Interviewer: How does a nanobody grip a site where exposed aromatic rings and prolines lie beside positively charged side chains? Our target is the ATPase component of a bacterial ABC-type nitrate/sulfonate/bicarbonate transport system.

Target sequence: MSVNKIELLGVRKSFALGKNAVRDVVSDVSFKARPGEFVSVIGPSGCGKSTVFNIMAGLEPPSSGHVLVDGRDRTGDCTPFAYMPQKDLLFPWRTILQNTTLGLELAGVKRKDAQKKARELFPAFGLAGFENNLPFELSGGMRQRAAFLRTVVLGRDILLLDEPFGALDSLTRIEMQNWLQEVWSQHAWTAVMITHDIHEAIFLSDRVVVLGARPTSVKLDLRIDLPRPRTLAMSGSREFGLFEEQLLETLHEESRKALAVPAALDAA

Starting nanobody: QVQLQESGGGLVQPGGSLRLSCAASGSTSDIYFMGWYRQPPGKQREWVATISEILIPYYADSVKGRFAISRDNAKNTVYLQMNDLKPEDTAVYYCNAQTGSSFSWGQGTQVTVSS

Predicted starting complex, target first:
């Protein structure tokens, strides 16, 4: 039996609300990704997706449960992961190269070695020739690819992507989805992505996990049996549409349940 | 959705001073960096100074020690105090606000340093 690359086992999370109140955010979340698998996580607004992601990334301790990496308990350990947060800013006073190497330099890698490592990725990221440019000199899509390069240059085994294309217009977003598929296939990364975009989830992923209303749990784990590479033409296919319908139905059901939850439980 | 309006440009003699202001409006709670860029005649736009929301300033080497950036978060306004101005500082100065990977720009204000 092959070892999963990452596995969440019975993850639960509750927060104290001060006095004697407790907010249950994650009731029981278990799912896994095999080596080289791309998994998307979707769910209703405010359901606890970011909390699950932060626990997975080692940034937030769970109340109970475990995070396994290569079959070993790594709960609370951020070192296996390259984490791209929802707000992933390039520093405007640094060149693109200087932005991409920051994480390696903070980890103690010599500047020359960090720059050599990052430069090797520039052609695949469509950034060749822009090493000495500042962020304002790049298009929005190019800046997003630079932020992604900064994330992956760390050389970690697992990519955690928190709405990586959420701020992009629809045409640029499609271009970035095509690009991510191509780069991911060349590097055999294991990836877990939060997105609210059902089309994006189907387009990029081997599986889509739907989280339920708070306190959240896994409501669906759908395998996407579309051949790779996926194309824009496939996005209009009947098979693609059936995946969309199933995910949307589950998501709508959980969104209705989320509207029944008192507003005081929204903060997390 | 951030709108930026610059003011304070003008003509000044070498060695003189000017203070630029830039007021931000709209969705200002998402602004992490505010700053100034300039485009000298016949040259590409270049970075001048940036200030974070926690008021940490950063400067290009060419202006360090002569220019001071400051920020009033209550007014959503950034200022650039330019001292000891040189002819090389002649440029259109642009205010910039960064909200994640997006940049918002002002229309620019002309600074001319000549005798």
């Amino acid at each position: 039996m092959s070892v999963n690359k990452i596995e969440l086992l019975g993850v639960r999370k509750s927060f104290a609300l001060g006095k004697n109140a407790v907010r249950d955010v994650v009731s029981d979340v278990s799912f896994k990704a095999r080596p080289g698998e791309f998994v998307s996580v979707i769910g209703p607004s405010g359901c606890g997706k970011s909390t699950v992601f932060n626990i997975m990334a080692g940034l937030e301790p769970p109340s109970s449960g475990h995070v396994l990496v290569d079959g070993r308990d790594r709960t609370g350990d951020c070192t296996p992961f390259a984490y791209m947060p929802q707000k992933d800013l390039l520093f405007p006073w640094r060149t693109i190269l200087q932005n991409t190497t920051l994480g390696l330099e903070l980890a103690g890698v010599k500047r020359k070695d960090a720059q050599k490592k990052a430069r090797e990725l520039f052609p695949a990221f469509g950034l060749a020739g822009f090493e000495n440019n500042l962020p304002f000199e790049l298009s929005g899509g190019m800046r997003q690819r630079a932020a992604f390069l900064r994330t992956v240059v760390l050389g970690r085994d697992i990519l955690l992507l928190d709405e990586p294309f959420g701020a992009l217009d629809s045409l640029t977003r499609i271009e970035m989805q095509n690009w991510l598929q191509e780069v991911w296939s060349q590097h055999a990364w294991t990836a877990v992505m939060i997105t609210h975009d059902i089309h994006e989830a189907i387009f990029l992923s081997d599986r889509v996990v739907v989280l339920g209303a708070r306190p959240t749990s896994v409501k669906l784990d759908l395998r996407i049996d579309l051949p790779r590479p996926r194309t824009l033409a496939m996005s209009g296919s009947r098979e693609f549409g059936l995946f969309e319908e199933q995910l949307l139905e589950t998501l709508h059901e959980e969104s209705r349940k989320a509207l029944a939850v008192p507003a005081a439980l929204d903060a997390a | 959705q951030v709108q930026l309006q610059e003011s304070g440009g003008g003509l000044v003699q070498p060695g003189g001073s000017l203070r630029l202001s830039c007021a931000a409006s709209g969705s200002t709670s998402d602004i992490y960096f505010m700053g100034w860029y300039r485009q000298p005649p016949g040259k590409q736009r270049e970075w001048v100074a940036t200030i974070s929301e926690i008021l940490i300033p950063y400067y290009a080497d060419s202006v360090k020690g002569r220019f001071a950036i400051s920020r009033d978060n209550a007014k959503n306004t950034v200022y650039l105090q330019m001292n000891d101005l040189k002819p090389e500082d002649t440029a259109v100065y642009y205010c910039n606000a960064q909200t994640g990977s997006s940049f918002s720009w002002g229309q620019g204000t002309q600074v001319t340093v000549s005798s």

Designer: It has to cover the greasy surface without stranding polar groups away from water. All structures and outcomes here are computed predictions, not measurements. Numbering runs sequentially along each chain, not by an antibody scheme, and each step modifies the incumbent, the best design so far.

Interviewer: Y58H/G100V would impair recognition of the target. True?

Designer: Not true; predicted recognition improves. In CDR3, Gly100 only grazes the target's Leu89, whereas valine rests against its Lys87, Leu89 and Ala167. In CDR2, histidine keeps tyrosine's contact with target Trp93. The added nonpolar packing is the likely benefit, though neither replacement is tested alone. Both carry forward.

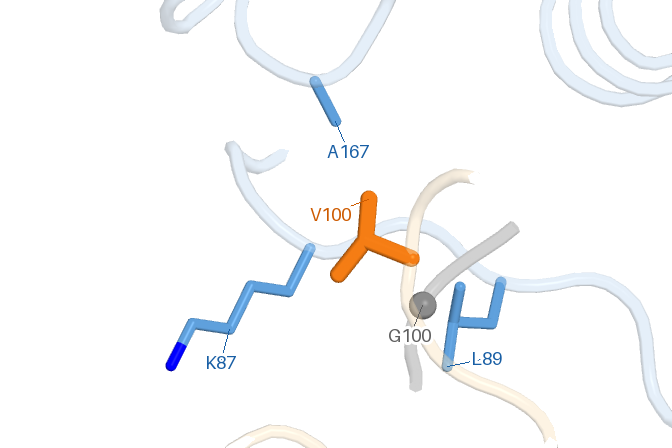
G100V beside target Lys87, Leu89 and Ala167, with the old side chain gray, the new orange and the target blue. The close-ups each come from a single predicted structure, whose polar contacts are dashed; the description keeps to bonds found in a majority of the models.

Interviewer: Does Y32I/F103I make this a weaker binder?

Designer: Yes, it is predicted weaker, so the incumbent stays. In CDR1, isoleucine cannot make Tyr32's hydrogen bond to target Lys87. In CDR3, Ile103 keeps target Phe136 and Arg143 but loses Pro135. The binder's Gln98 also loses its hydrogen bond to the target's Leu90 backbone. Any of these losses could matter.

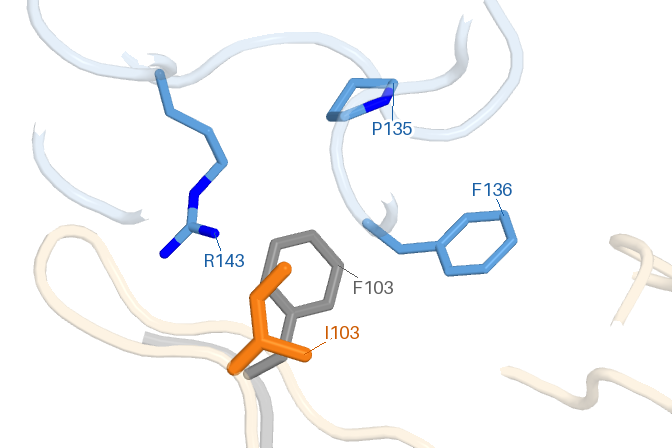
F103I beside target Pro135, Phe136 and Arg143.

Interviewer: Does F33E/S101E improve recognition?

Designer: No, predicted recognition worsens sharply, with no reliable bound arrangement. CDR1's Phe33 normally covers target Leu89, Phe91, Pro92 and Trp93, while CDR3's Ser101 touches target Ala167. Burying carboxylates against such nonpolar surfaces is probably costly.

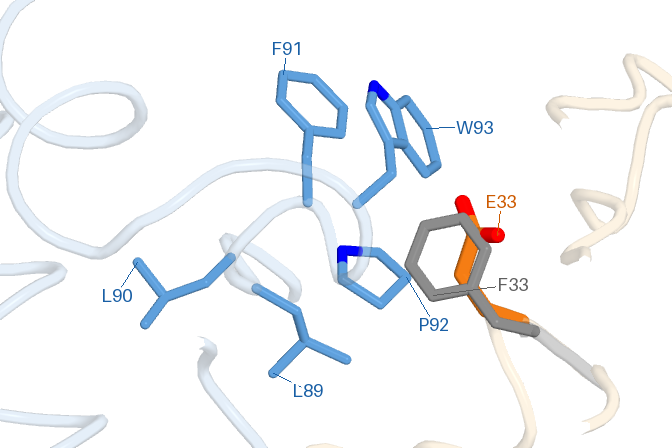
F33E beside target Leu89 through Trp93.

Interviewer: H58L/S102Q would impair recognition. True?

Designer: True, and severely: the prediction cannot place the binder with confidence. Leucine removes the ring lying against target Trp93, and glutamine enlarges a CDR3 residue that only brushes target Arg143. Either could be responsible.

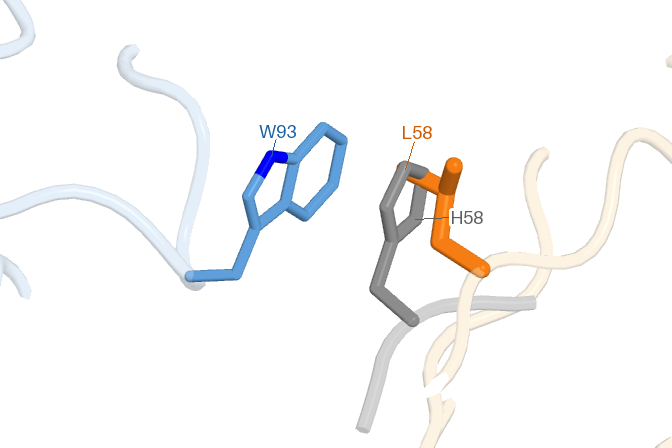
H58L beside target Trp93.

Interviewer: Does F33V/F103L weaken binding?

Designer: Yes, modelled binding is far weaker, and the docking is uncertain. Smaller aliphatic groups replace the rings facing the target's Phe91 and Phe136 patches, suggesting that hydrophobicity alone is not enough.

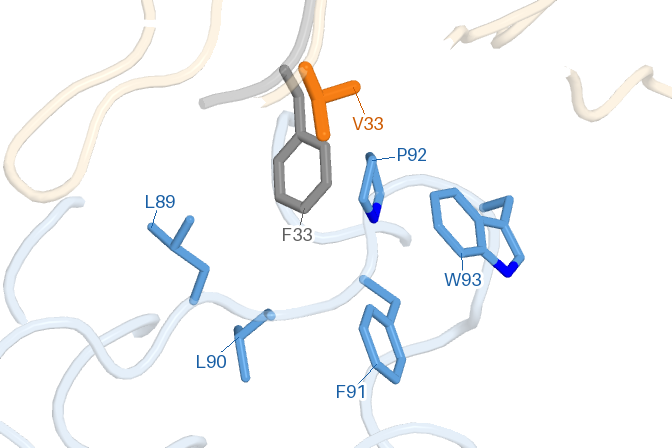
F33V beside target Leu89 through Trp93.

Interviewer: Does V100M/F103D confer better recognition?

Designer: No, computed recognition is much worse, without a trustworthy complex. Aspartate at 103 might pair with target Arg143, but would poorly replace a ring against target Pro135 and Phe136. Methionine may also be too long for valine's niche by target Leu89.

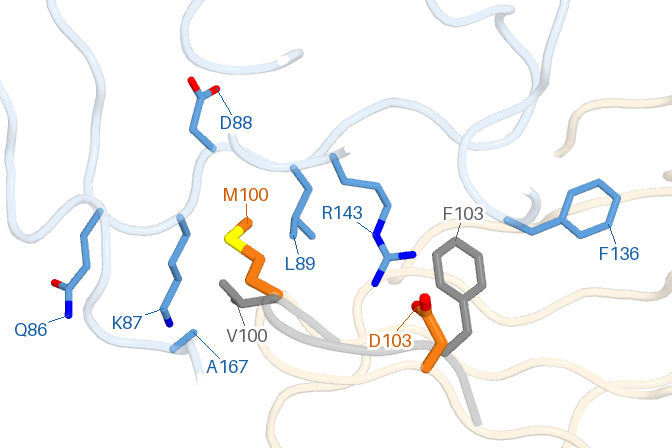
V100M/F103D laid onto the earlier pose, near target Lys87, Leu89, Phe136, Arg143 and Ala167.

Interviewer: T50R/Q98N would harm recognition. Is that so?

Designer: It is; predicted recognition falls steeply, and no clear binding mode emerges. CDR2's small Thr50 sits against target Pro92 and Trp93, where arginine may not fit. In CDR3, asparagine may be too short to keep Gln98's bond to the target's Leu90 backbone.

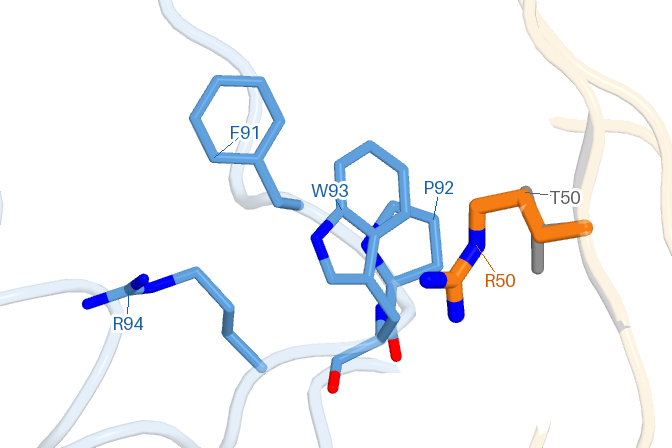
T50R laid onto the earlier pose, near target Phe91 through Arg94.

Interviewer: Is the binder weaker with F33L/F103L?

Designer: Yes, far weaker in the prediction, and again not reliably docked. Leucine at 33 is larger than valine, but still offers no flat face to target Phe91 and Trp93. Both pairs include F103L, so position 33 cannot take all the blame.

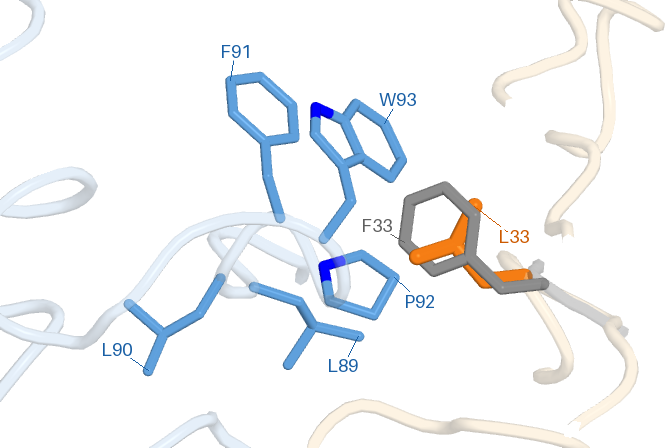
F33L beside target Leu89 through Trp93.

Interviewer: Does Q98W/F103I improve recognition?

Designer: Yes, predicted recognition improves, and this becomes the incumbent. Position 98 trades its bond to the target's Leu90 backbone for an indole against target Pro92, Pro135 and Phe136. Ile103 again gives up target Pro135, and the binder's Tyr32 stops packing against target Lys87 but keeps its hydrogen bond. Since F103I also appears in a losing pair, tryptophan plausibly drives the gain, covering surface that isoleucine leaves open.

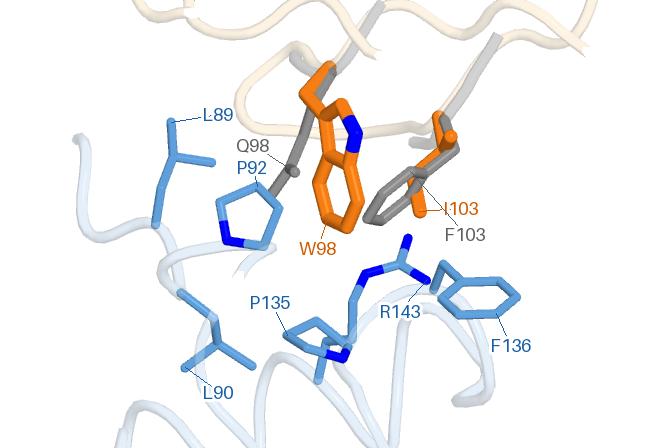
Q98W/F103I beside target Leu90, Pro92, Pro135, Phe136 and Arg143.

Interviewer: Y32D/E53D would impair recognition. True?

Designer: Not true; computed recognition stays about level, and the incumbent remains. Asp32 still touches target Leu89 but lacks the hydrogen bond to Lys87, suggesting that bond is dispensable here. Position 53, in CDR2, makes no consistent contact with either side chain.

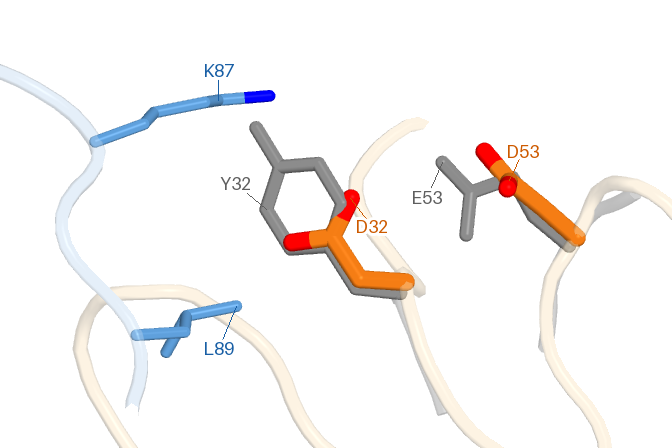
Y32D/E53D with target Lys87 and Leu89.

Interviewer: Does H58I/W98E make it a weaker binder?

Designer: Yes, it is expected to be much weaker, with no dependable placement. Isoleucine removes the ring beside target Trp93, and glutamate puts a charge where Trp98 covers target prolines and Phe136. Both plausibly sacrifice packing.

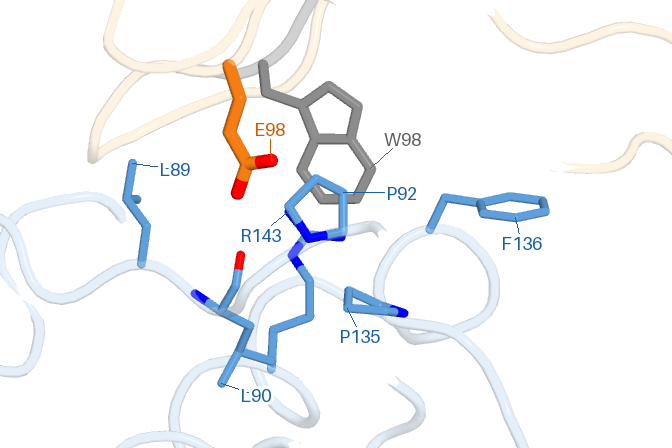
W98E beside target Pro92, Pro135, Phe136 and Arg143.

Interviewer: Does H58S/S101W bring better recognition?

Designer: No, modelled recognition drops heavily, leaving the complex unresolved. Serine at 58 may be too small to reach target Trp93, while tryptophan may crowd the spot where Ser101 meets target Ala167.

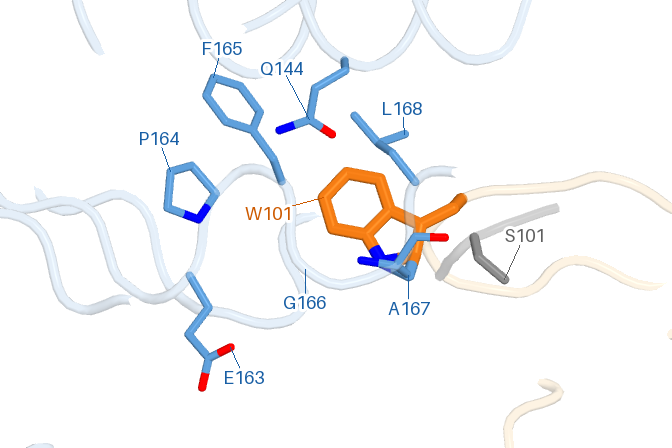
S101W beside target Gln144 and Glu163 through Leu168.

Interviewer: Y32S/F33I would damage recognition. True?

Designer: True, the predicted damage is large, and the binder finds no convincing position. Position 32 has already tolerated losing its ring, so suspicion falls on branched isoleucine replacing Phe33 against target Phe91 and Trp93.

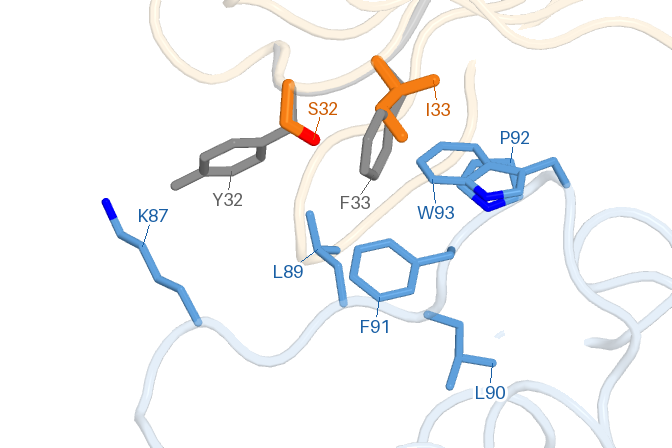
Y32S/F33I laid onto the earlier pose, near target Lys87 and Leu89 through Trp93.

Interviewer: Does F33W/H58R weaken binding?

Designer: Yes, predicted binding is far weaker, although the binder still docks. Trp33 keeps target Phe91, Pro92 and Trp93 but loses Leu89, and Arg58 still meets target Trp93. That modest change hardly explains so large a drop.

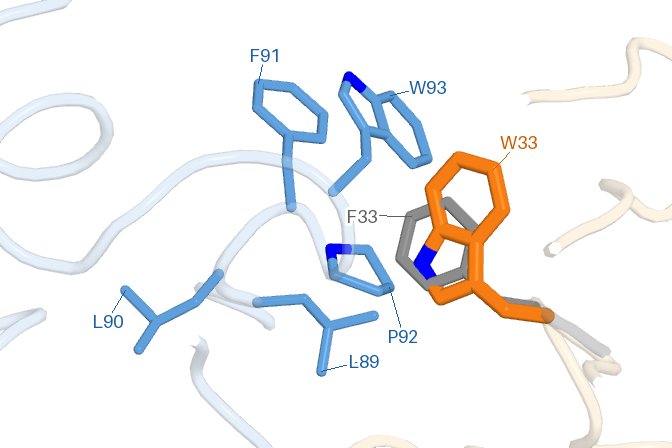
F33W beside target Leu89 through Trp93.

Interviewer: Does Y32A/F33Q improve recognition?

Designer: No, computed recognition is far poorer, with no credible bound structure. Alanine cannot hydrogen-bond to target Lys87, but probably more important, glutamine offers a polar amide to the greasy target loop that Phe33 covers.

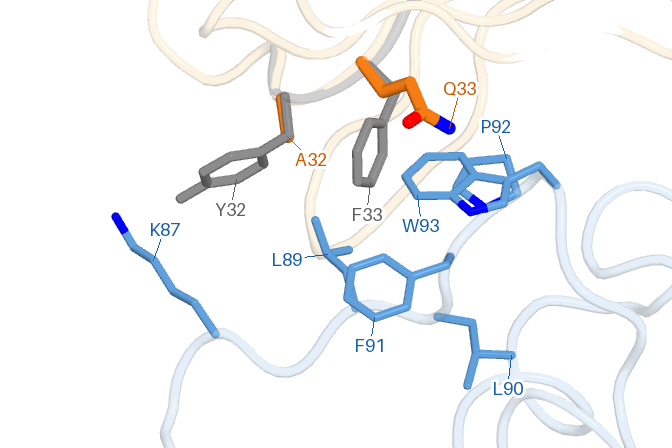
Y32A/F33Q laid onto the earlier pose, near target Lys87 and Leu89 through Trp93.

Interviewer: F33L/I103E would impair recognition. True?

Designer: True, predicted recognition suffers greatly, and the new contacts are too uncertain to read. The ring at 33 is gone again, and glutamate replaces a hydrocarbon against target Phe136. Any attraction to target Arg143 apparently fails to compensate.

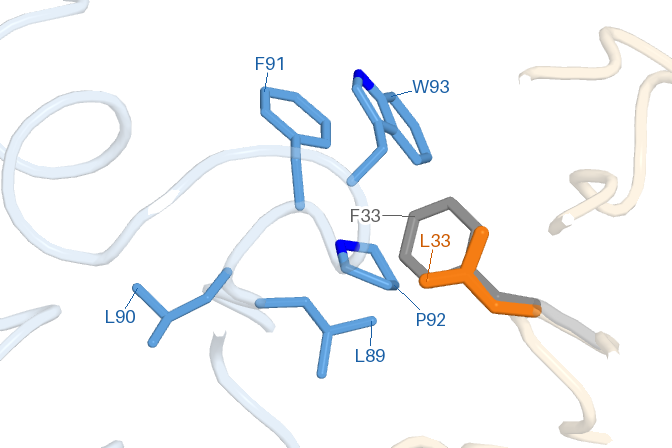
F33L laid onto the earlier pose, near target Leu89 through Trp93.

Interviewer: Does F33W/H58M give a weaker binder?

Designer: Yes, much weaker as modelled. Yet Trp33 keeps all of phenylalanine's partners and adds target Leu90, while Met58 stays against target Trp93. The contacts do not explain this loss, and touching more residues need not mean fitting better.

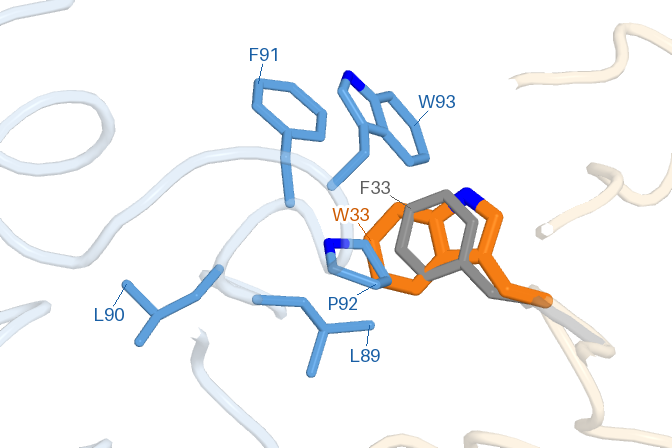
F33W beside target Leu89 through Trp93.

Interviewer: Which design comes out best overall?

Designer: The one carrying Y58H/Q98W/G100V/F103I. It is predicted to bind far better than the start, though confidence in its interface is only moderate.

Its sequence: QVQLQESGGGLVQPGGSLRLSCAASGSTSDIYFMGWYRQPPGKQREWVATISEILIPHYADSVKGRFAISRDNAKNTVYLQMNDLKPEDTAVYYCNAWTVSSISWGQGTQVTVSS

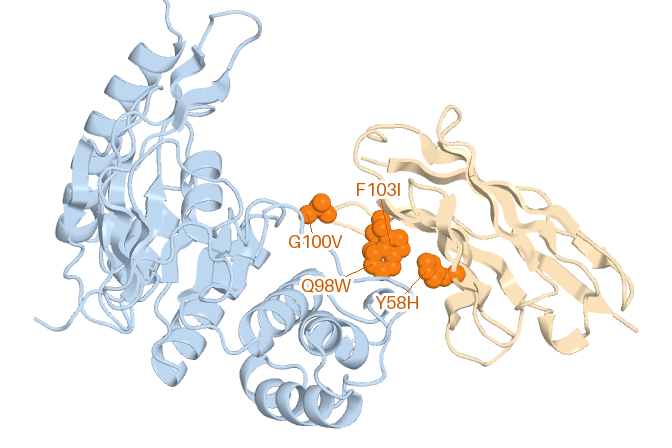
The whole final complex, target pale blue and binder pale orange, with the Y58H/Q98W/G100V/F103I side chains as orange spheres.

Interviewer: So what does this target want from a binder?

Designer: The predictions favor closely fitted nonpolar cover. The binder's Phe33 lies over the target's Leu89 to Trp93 loop, and Trp98 bridges target Pro92 to the helical Pro135 and Phe136. The binder's Trp47, Thr50 and His58 gather around target Trp93, while Ile103 and framework residues Tyr37, Arg45 and Trp105 surround target Phe136. Compact Val100 and small Ser101 suit the edge by target Ala167, and binder positions 32 and 53 look more forgiving.

They also favor keeping Phe33 and His58, since every pair that replaces either fares far worse, though no replacement is isolated. They disfavor acidic side chains at 33, 98 and 103, despite the target's nearby positive charges, and probably bulky ones at 50 and 101.